# Designing a minibinder against cold shock protein CspB

The target is cold shock protein CspB: MQRGKVKWFNNEKGYGFIEVEGGSDVFVHFTAIQGEGFKSLEEGQEVSFEIVQGNRGPQAANVVKL

The starting binder: GSKRVTLRVPYEKALDKEELADAPEFDPNFYVYVNISPDSPGSKELRVYVYARKKGEPGEVKLHSMIVDKSKVKDGYLTVTFEEDELEVRQ

Co-folded model of the target and the binder:
């Protein structure tokens, strides 16, 4: 379980990056966002998430707005 | 075979925000972008994301990342080389 703050998220493109204390920025795709309604994030939004290490680098999963 | 792609990335522009790369060797139907951040606070290693979005189709994004030593930044630029097929579709 990680916490971070949305560095930027482009709602039209459906992706962005989360900045994390103690780590590198983490890529987030809109499909990783949990919950009801519109899958979007705003700059500065605090989130909890998991980091999934794939062959192509770290990505956010199970993203929940806090 | 996969094509080898080389980007010459303006470091400061890619450090804080999304930077559109000049990628003539990459599939011309894609925009190619770069994001750079320190691998951790105070680290001399950088996490470099290369990602490509298909023109006209906002739902498809190909993604790859690598670790690069910060000393590789020369005259404000970072040269990044990767194989085109190292980028894989997310979701």
């Amino acid at each position: 379980m990680q916490r971070g703050k949305v560095k930027w998220f482009n709602n039209e493109k459906g992706y962005g990056f989360i900045e994390v204390e103690g780590g590198s920025d983490v890529f987030v795709h809109f499909t990783a966002i949990q919950g009801e309604g519109f899958k979007s994030l705003e700059e500065g939004q605090e989130v909890s998430f998991e980091i999934v290490q794939g062959n192509r680098g770290p990505q956010a999963a199970n993203v929940v707005k806090l | 075979g996969s094509k080898r792609v080389t980007l010459r990335v303006p470091y400061e522009k890619a450090l804080d925000k999304e930077e559109l790369a000049d990628a003539p060797e990459f599939d011309p139907n894609f925009y190619v972008y770069v994001n750079i951040s320190p691998d951790s606070p105070g680290s001399k290693e950088l996490r470099v994301y290369v990602y490509a979005r298909k023109k006209g189709e906002p739902g498809e994004v190909k993604l790859h990342s690598m670790i690069v030593d910060k000393s590789k930044v020369k005259d404000g630029y970072l040269t990044v080389t990767f194989e085109e097929d190292e980028l894989e579709v997310r979701q």

Every structure and binding outcome here is computed, and none is measured.

## The C-terminal loop

True or false: would the V89->W variant outperform its parent, the starting binder?

Result: True, it is predicted to bind better. Binder V89 has no consistent contact with the target, and W89 only grazes target R56, so the contacts do little to explain the gain. This variant becomes the parent.

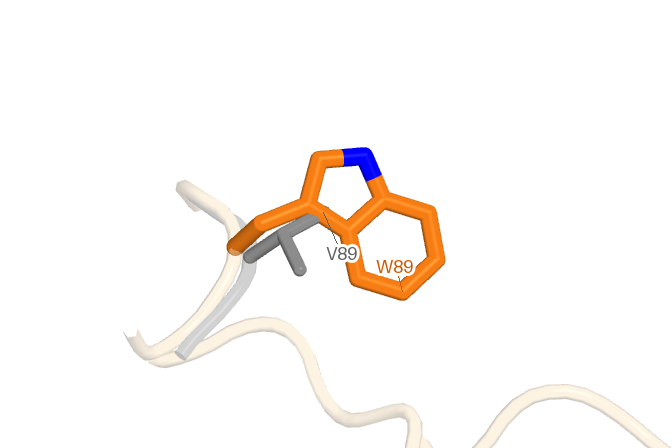
V89->W, with the old side chain in gray and the new in orange; target residues, blue in other close-ups, are too distant to be drawn. Here and below, any dashes link polar atoms that lie close in one sampled model; the description keeps to bonds found in a majority of the models.

If we introduce R90->V next door, should we expect the binder to improve?

Result: Yes, improvement is expected. Binder R90 lies against target F27 and H29 and hydrogen-bonds to T31. Valine keeps both ring contacts, though that hydrogen bond goes, as does the salt bridge from binder E88 to target R56. A compact nonpolar group probably suits this aromatic patch. The mutation is carried forward.

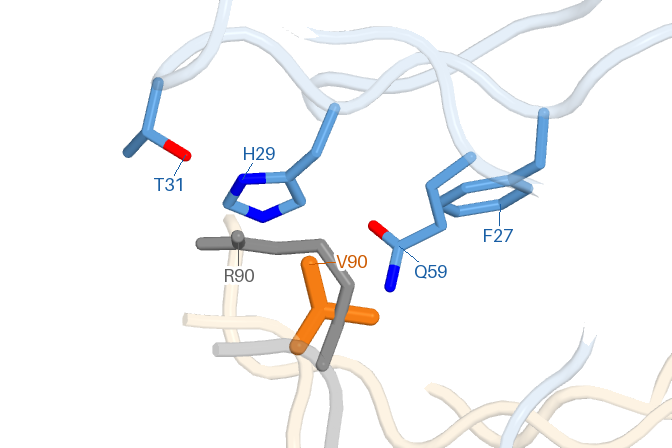
R90->V beside target F27, H29, T31 and Q59.

## The sheet face and its flanking loops

What binding outcome is expected for N35->W, in the binder's second strand?

Result: Likely comparable to the parent. N35 rests on target F17, while tryptophan also reaches K7 and W8 and hydrogen-bonds to D25. Losses elsewhere may cancel these gains: binder L15, K17 and Y33 give up contacts with target K7, W8 and K13, respectively. The parent stays.

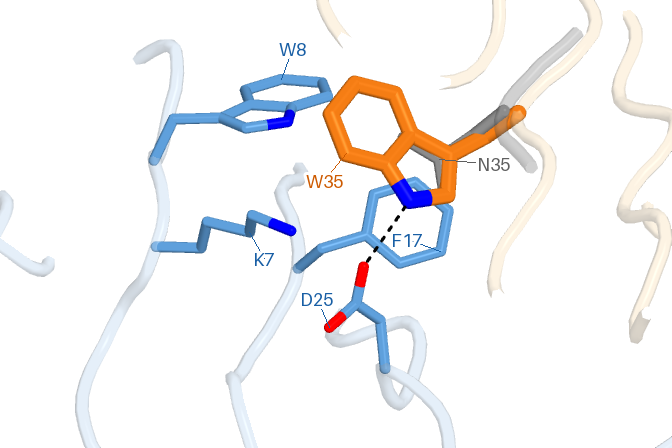
N35->W with target K7, W8, F17 and D25.

Does S65->L, in the fourth strand, hurt or help binding?

Result: It hurts predicted binding badly. Leucine keeps serine's backbone hydrogen bond with target R56 and adds contact with G57 and P58. Distant contacts rearrange, with binder D16 gaining a salt bridge to target K7 while binder L15, K17 and S37 lose interactions. The extra bulk may shift how the binder sits.

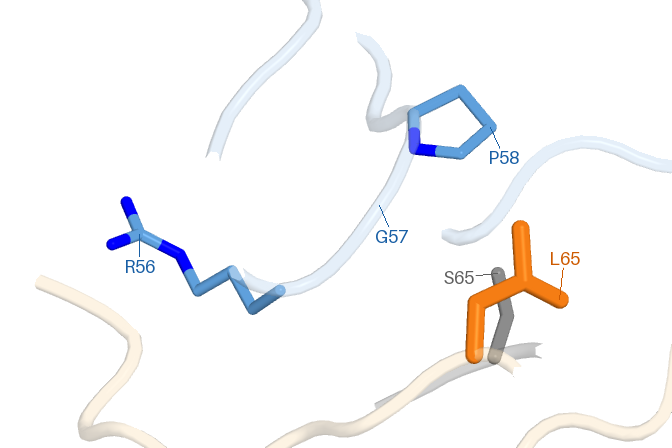
S65->L next to target R56, G57 and P58.

Is binding diminished by Y51->F, in the third strand?

Result: Yes, greatly diminished in the prediction. Either ring lies against target Y15, F17 and F27. Binder D16 gains contact with target K7, while binder L15, K17 and Y33 lose interactions. Only a hydroxyl is removed, so it seems important, although the direct contacts do not show why.

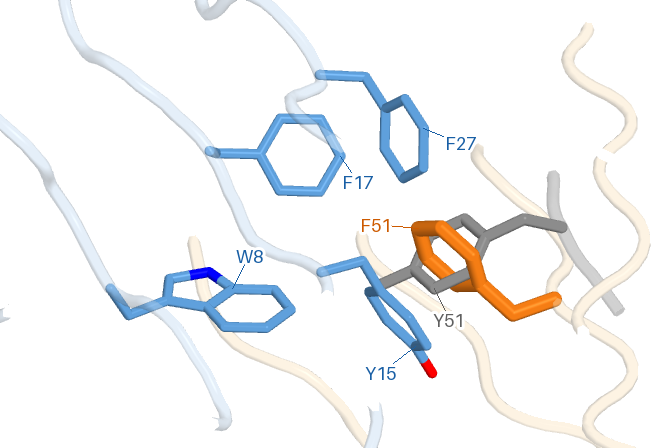
Y51->F among target W8, Y15, F17 and F27.

True or false: would a variant with the loop mutations K17->Y and V90->N outperform the parent?

Result: False, it is predicted to fall far short. In the parent, K17 leans on target W8, and V90 on target F27 and H29. The variant cannot be placed reliably on the target. Polar asparagine may suit the aromatic patch poorly, but neither mutation can be blamed alone.

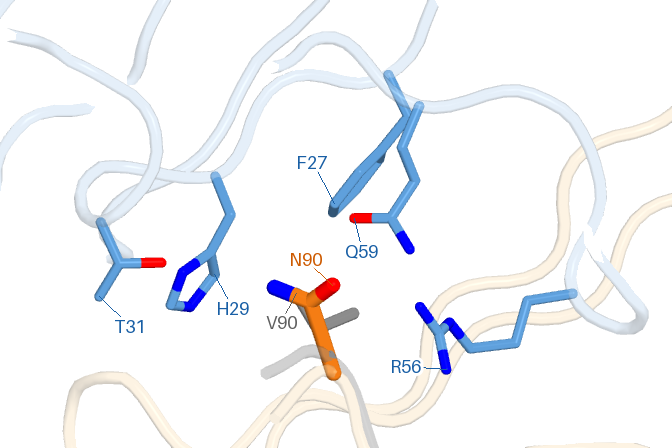
V90->N, overlaid on the parent's pose, near target F27, H29, T31, R56 and Q59.

If we introduce N35->W together with D39->V, in the loop after the second strand, should we expect improvement?

Result: Yes, expect better binding. W35 again extends from target F17 to K7, W8 and D25, and V39 keeps aspartate's backbone hydrogen bond with target S24. Binder S37 gains a hydrogen bond to target D25. Binder D16 pairs with target K7, at the price of approaching the like-charged D25, and binder L15 and K17 lose their contacts.

Since N35->W alone ties, D39->V makes the difference in this setting, perhaps by removing a negative charge near target D25. Whether it would help without W35 is untested. Both mutations pass into the parent.

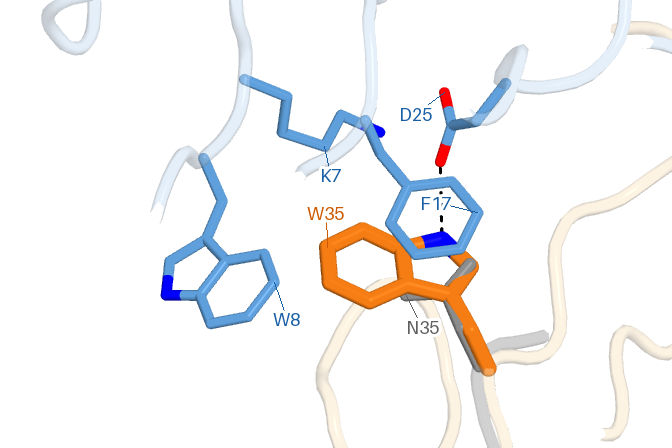
N35->W in the double variant, with target K7, W8, F17 and D25.

## The hairpin of the third and fourth strands

What binding outcome is expected for R47->K and V61->N together, one in each strand?

Result: Likely severely impaired. Binder R47 hydrogen-bonds to target S24 and lies against P58, while binder V61 touches target Y15. Neither replacement holds a lasting contact, and binder D16, G59 and L63 also lose interactions. Arginine's reach and valine's nonpolar surface may both matter, but their effects cannot be separated here.

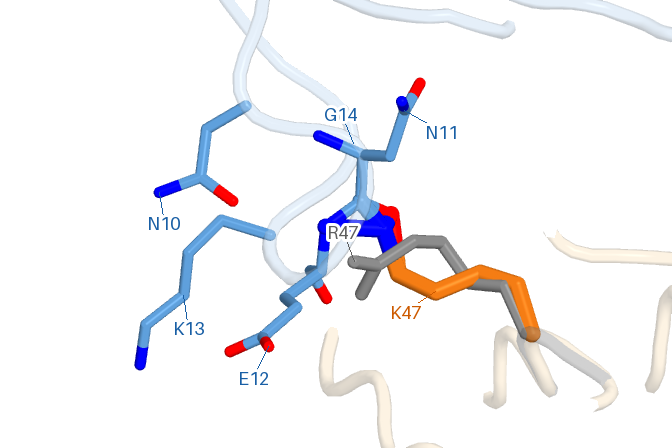
R47->K, with the parent overlaid on the variant's pose, near target N10, N11, E12, K13 and G14.

Does L63->R, in the fourth strand, hurt or help?

Result: It hurts, by a large predicted margin. L63 nestles against target F27 and R56, whereas the variant yields no trustworthy bound arrangement. Arginine plausibly spoils a nonpolar contact while bringing positive charge close to target R56.

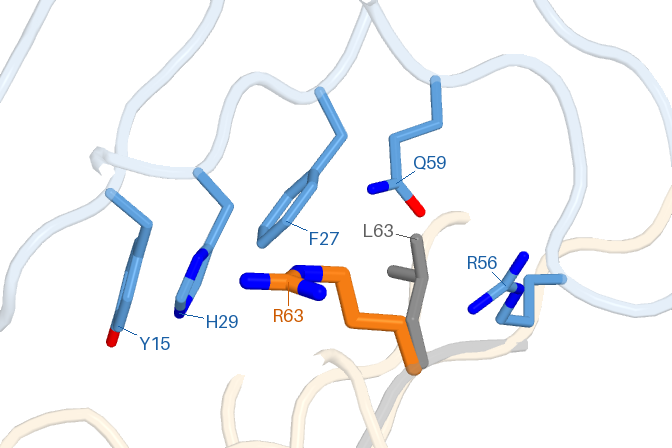
L63->R, overlaid on the parent's pose, with target Y15, F27, H29, R56 and Q59.

Is binding diminished by G59->L, in the loop joining these strands?

Result: Yes, modelled binding drops sharply. The backbone of G59 hydrogen-bonds to target K13 and H29. L59 instead meets target V52, G54 and Q59, and binder R47 no longer rests against target S24. The changed partners suggest a displaced binder, perhaps because the original fit needs glycine's small size or flexibility.

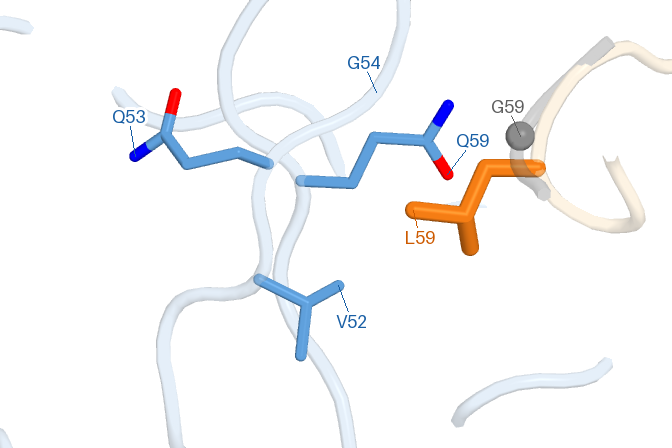
G59->L, with the parent overlaid on the variant's pose, near target V52, Q53, G54 and Q59.

True or false: would the L63->E variant outperform the parent?

Result: False, it is expected to do much worse. Glutamate could in principle pair with target R56, but no dependable complex emerges. With both charges failing here, the likely common cause is loss of leucine's nonpolar contact with target F27 and R56.

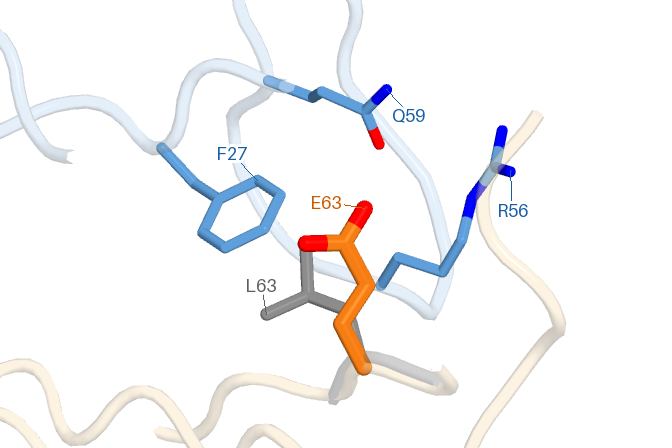
L63->E, overlaid on the parent's pose, beside target F27, R56 and Q59.

If we introduce S65->Y, should we expect the binder to improve?

Result: No, expect a decline. In this parent, S65 only brushes the target loop from N55 to P58. Tyrosine settles against G57 and P58, and binder S37 and P38 gain hydrogen bonds to target S24. As with leucine, added contact accompanies a poorer outcome, suggesting limited room beside this loop.

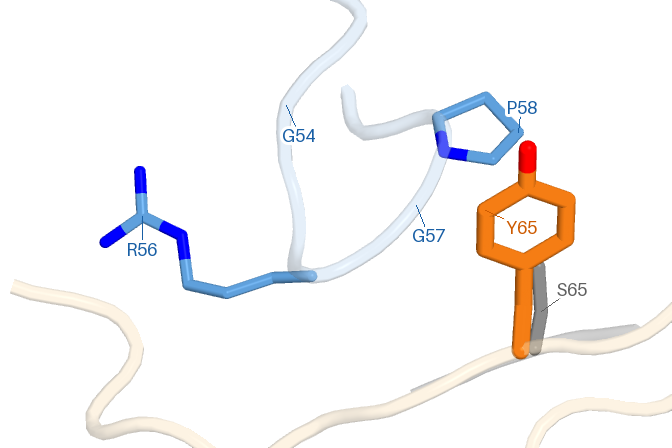
S65->Y alongside target G54, R56, G57 and P58.

## The loops facing target K13

What binding outcome is expected when the loop mutations E18->L and G59->F are combined?

Result: Likely far weaker than the parent. Binder E18 touches target W8 and Y15, forms a salt bridge with K13 and hydrogen-bonds to Y15. Binder G59 holds target K13 and H29 through its backbone. The variant's placement is too uncertain to assign contacts. Lost charge, added bulk or both could be responsible.

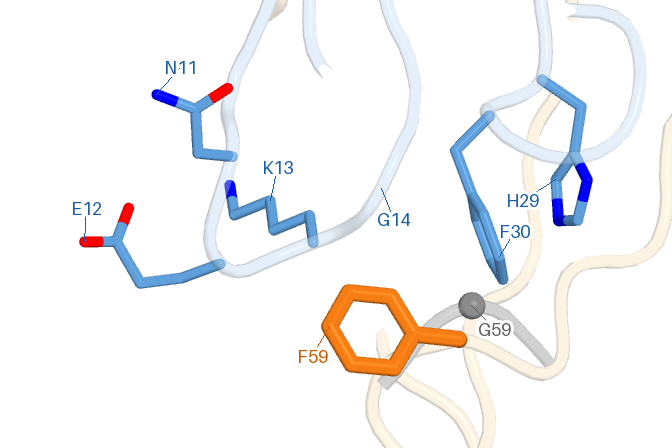
G59->F, overlaid on the parent's pose, near target N11, E12, K13, G14, H29 and F30.

Does E18->D hurt or help binding?

Result: It hurts predicted binding. Aspartate retains the contact with target W8, the salt bridge to K13 and the hydrogen bond to Y15, but no longer lies against Y15. Glutamate's extra methylene apparently provides a fit that charge alone cannot.

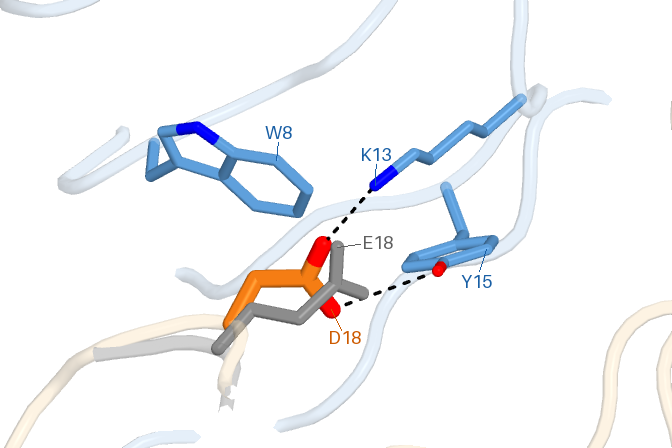
E18->D with target W8, K13 and Y15.

Is binding diminished in the E18->N variant?

Result: Yes, a large loss is predicted. Asparagine keeps only the contact with target W8, giving up K13 and Y15, although binder W35 gains some contact with target D25. Similarly sized aspartate costs less, which suggests that negative charge matters here as well as length.

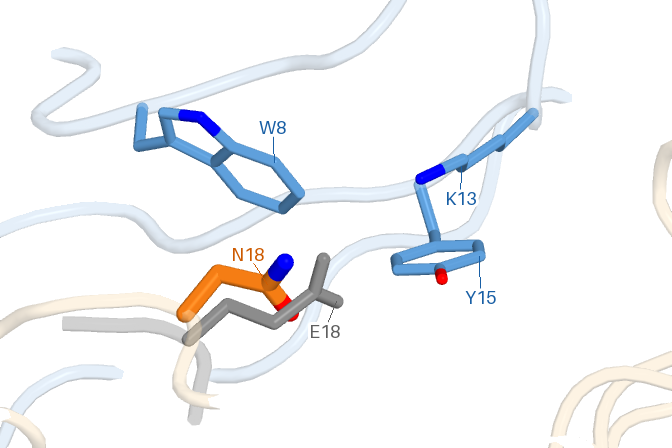
E18->N with target W8, K13 and Y15.

## The edges and centre of the interface

What binding outcome is expected for P38->K, at the end of the second strand?

Result: Likely on a par with the parent. Proline and lysine both merely skim target G23 and S24, so this side chain probably contributes little to the interface. The parent keeps P38.

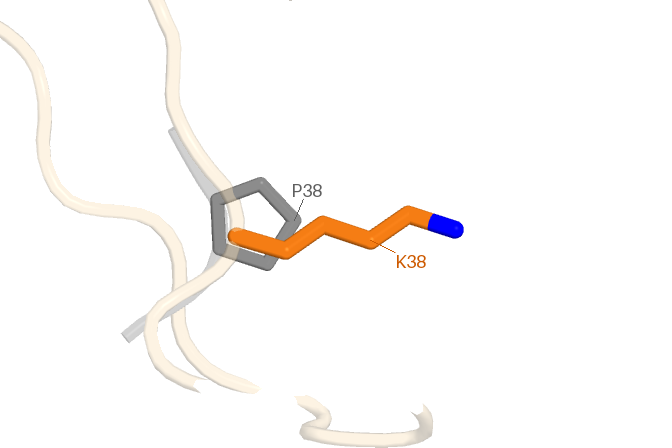
P38->K, with no target residue near enough to be drawn.

Does V90->L, in the C-terminal loop, hurt or help?

Result: It hurts computed binding greatly. Leucine keeps valine's contacts with target F27 and H29 and also reaches R56. Binder W35, Y51 and V61 gain contacts, while binder R47 stops resting against target S24. These changes do not clearly explain the drop, though valine's shorter shape may simply fit better.

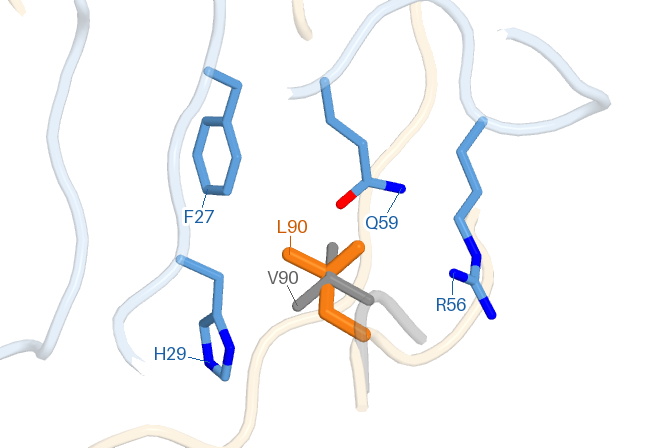
V90->L beside target F27, H29, R56 and Q59.

Is binding diminished by Y49->W, in the third strand?

Result: Yes, it is predicted to be much weaker. Y49 sits among target F17, D25, F27 and P58 and hydrogen-bonds to the D25 backbone. Tryptophan trades D25 for G57, and binder W35 and S37 each lose a hydrogen bond to target D25. New links from binder S65 and E88 to target R56 apparently cannot compensate. The parent keeps Y49.

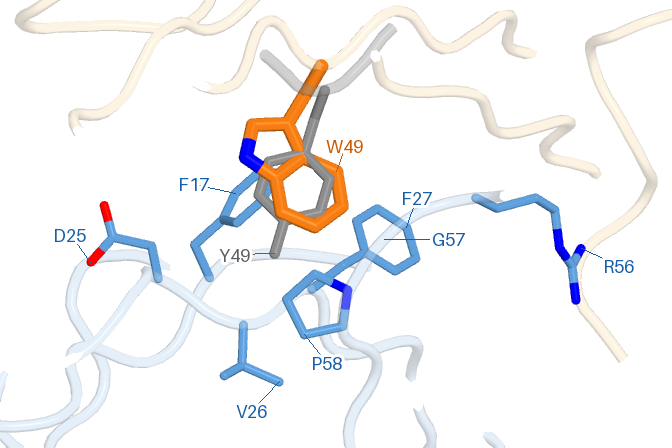
Y49->W among target F17, D25, V26, F27, R56, G57 and P58.

## What CspB asks of a binder

The best design carries N35->W, D39->V, V89->W and R90->V. It is predicted to bind far better than the starting binder, and its interface is modelled with confidence.

Its sequence: GSKRVTLRVPYEKALDKEELADAPEFDPNFYVYVWISPVSPGSKELRVYVYARKKGEPGEVKLHSMIVDKSKVKDGYLTVTFEEDELEWVQ

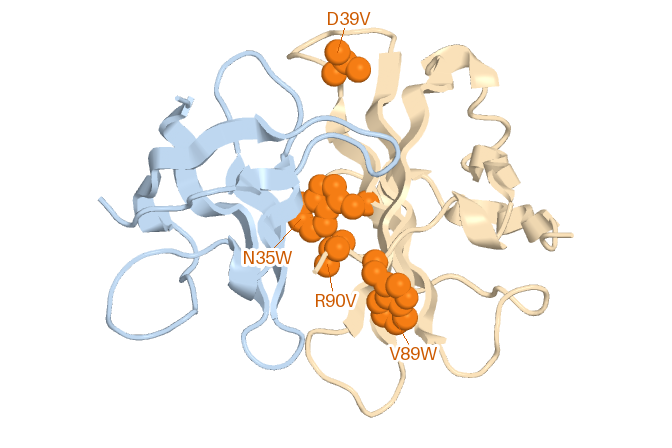
The whole final complex, with the target in pale blue, the binder in pale orange and side chains that differ from the start as orange spheres.

The predictions favor an aromatic and nonpolar sheet face laid over the target's exposed W8, Y15, F17 and F27. At its centre, binder positions 49 and 51 prefer tyrosine to the related rings tried, and position 63 prefers leucine to either charge. Compact valine suits position 90, against target F27 and H29. Binder R47 and V61 are worth keeping, though they are tested only together.

Around that centre, the predictions favor glutamate at binder position 18, with the charge for target K13 and the length for Y15. They also favor glycine at 59 and a small residue such as serine at 65. Binder W35 and V39 help as a pair, W89 helps for unclear reasons, and position 38 tolerates lysine.

The changes to avoid, on these predictions, are bulk at binder positions 59 and 65, charge at 63, a shorter or neutral residue at 18, a longer side chain at 90, and replacement of either central tyrosine. Extra contacts alone are a poor guide, since several variants gain them and are still predicted to bind worse.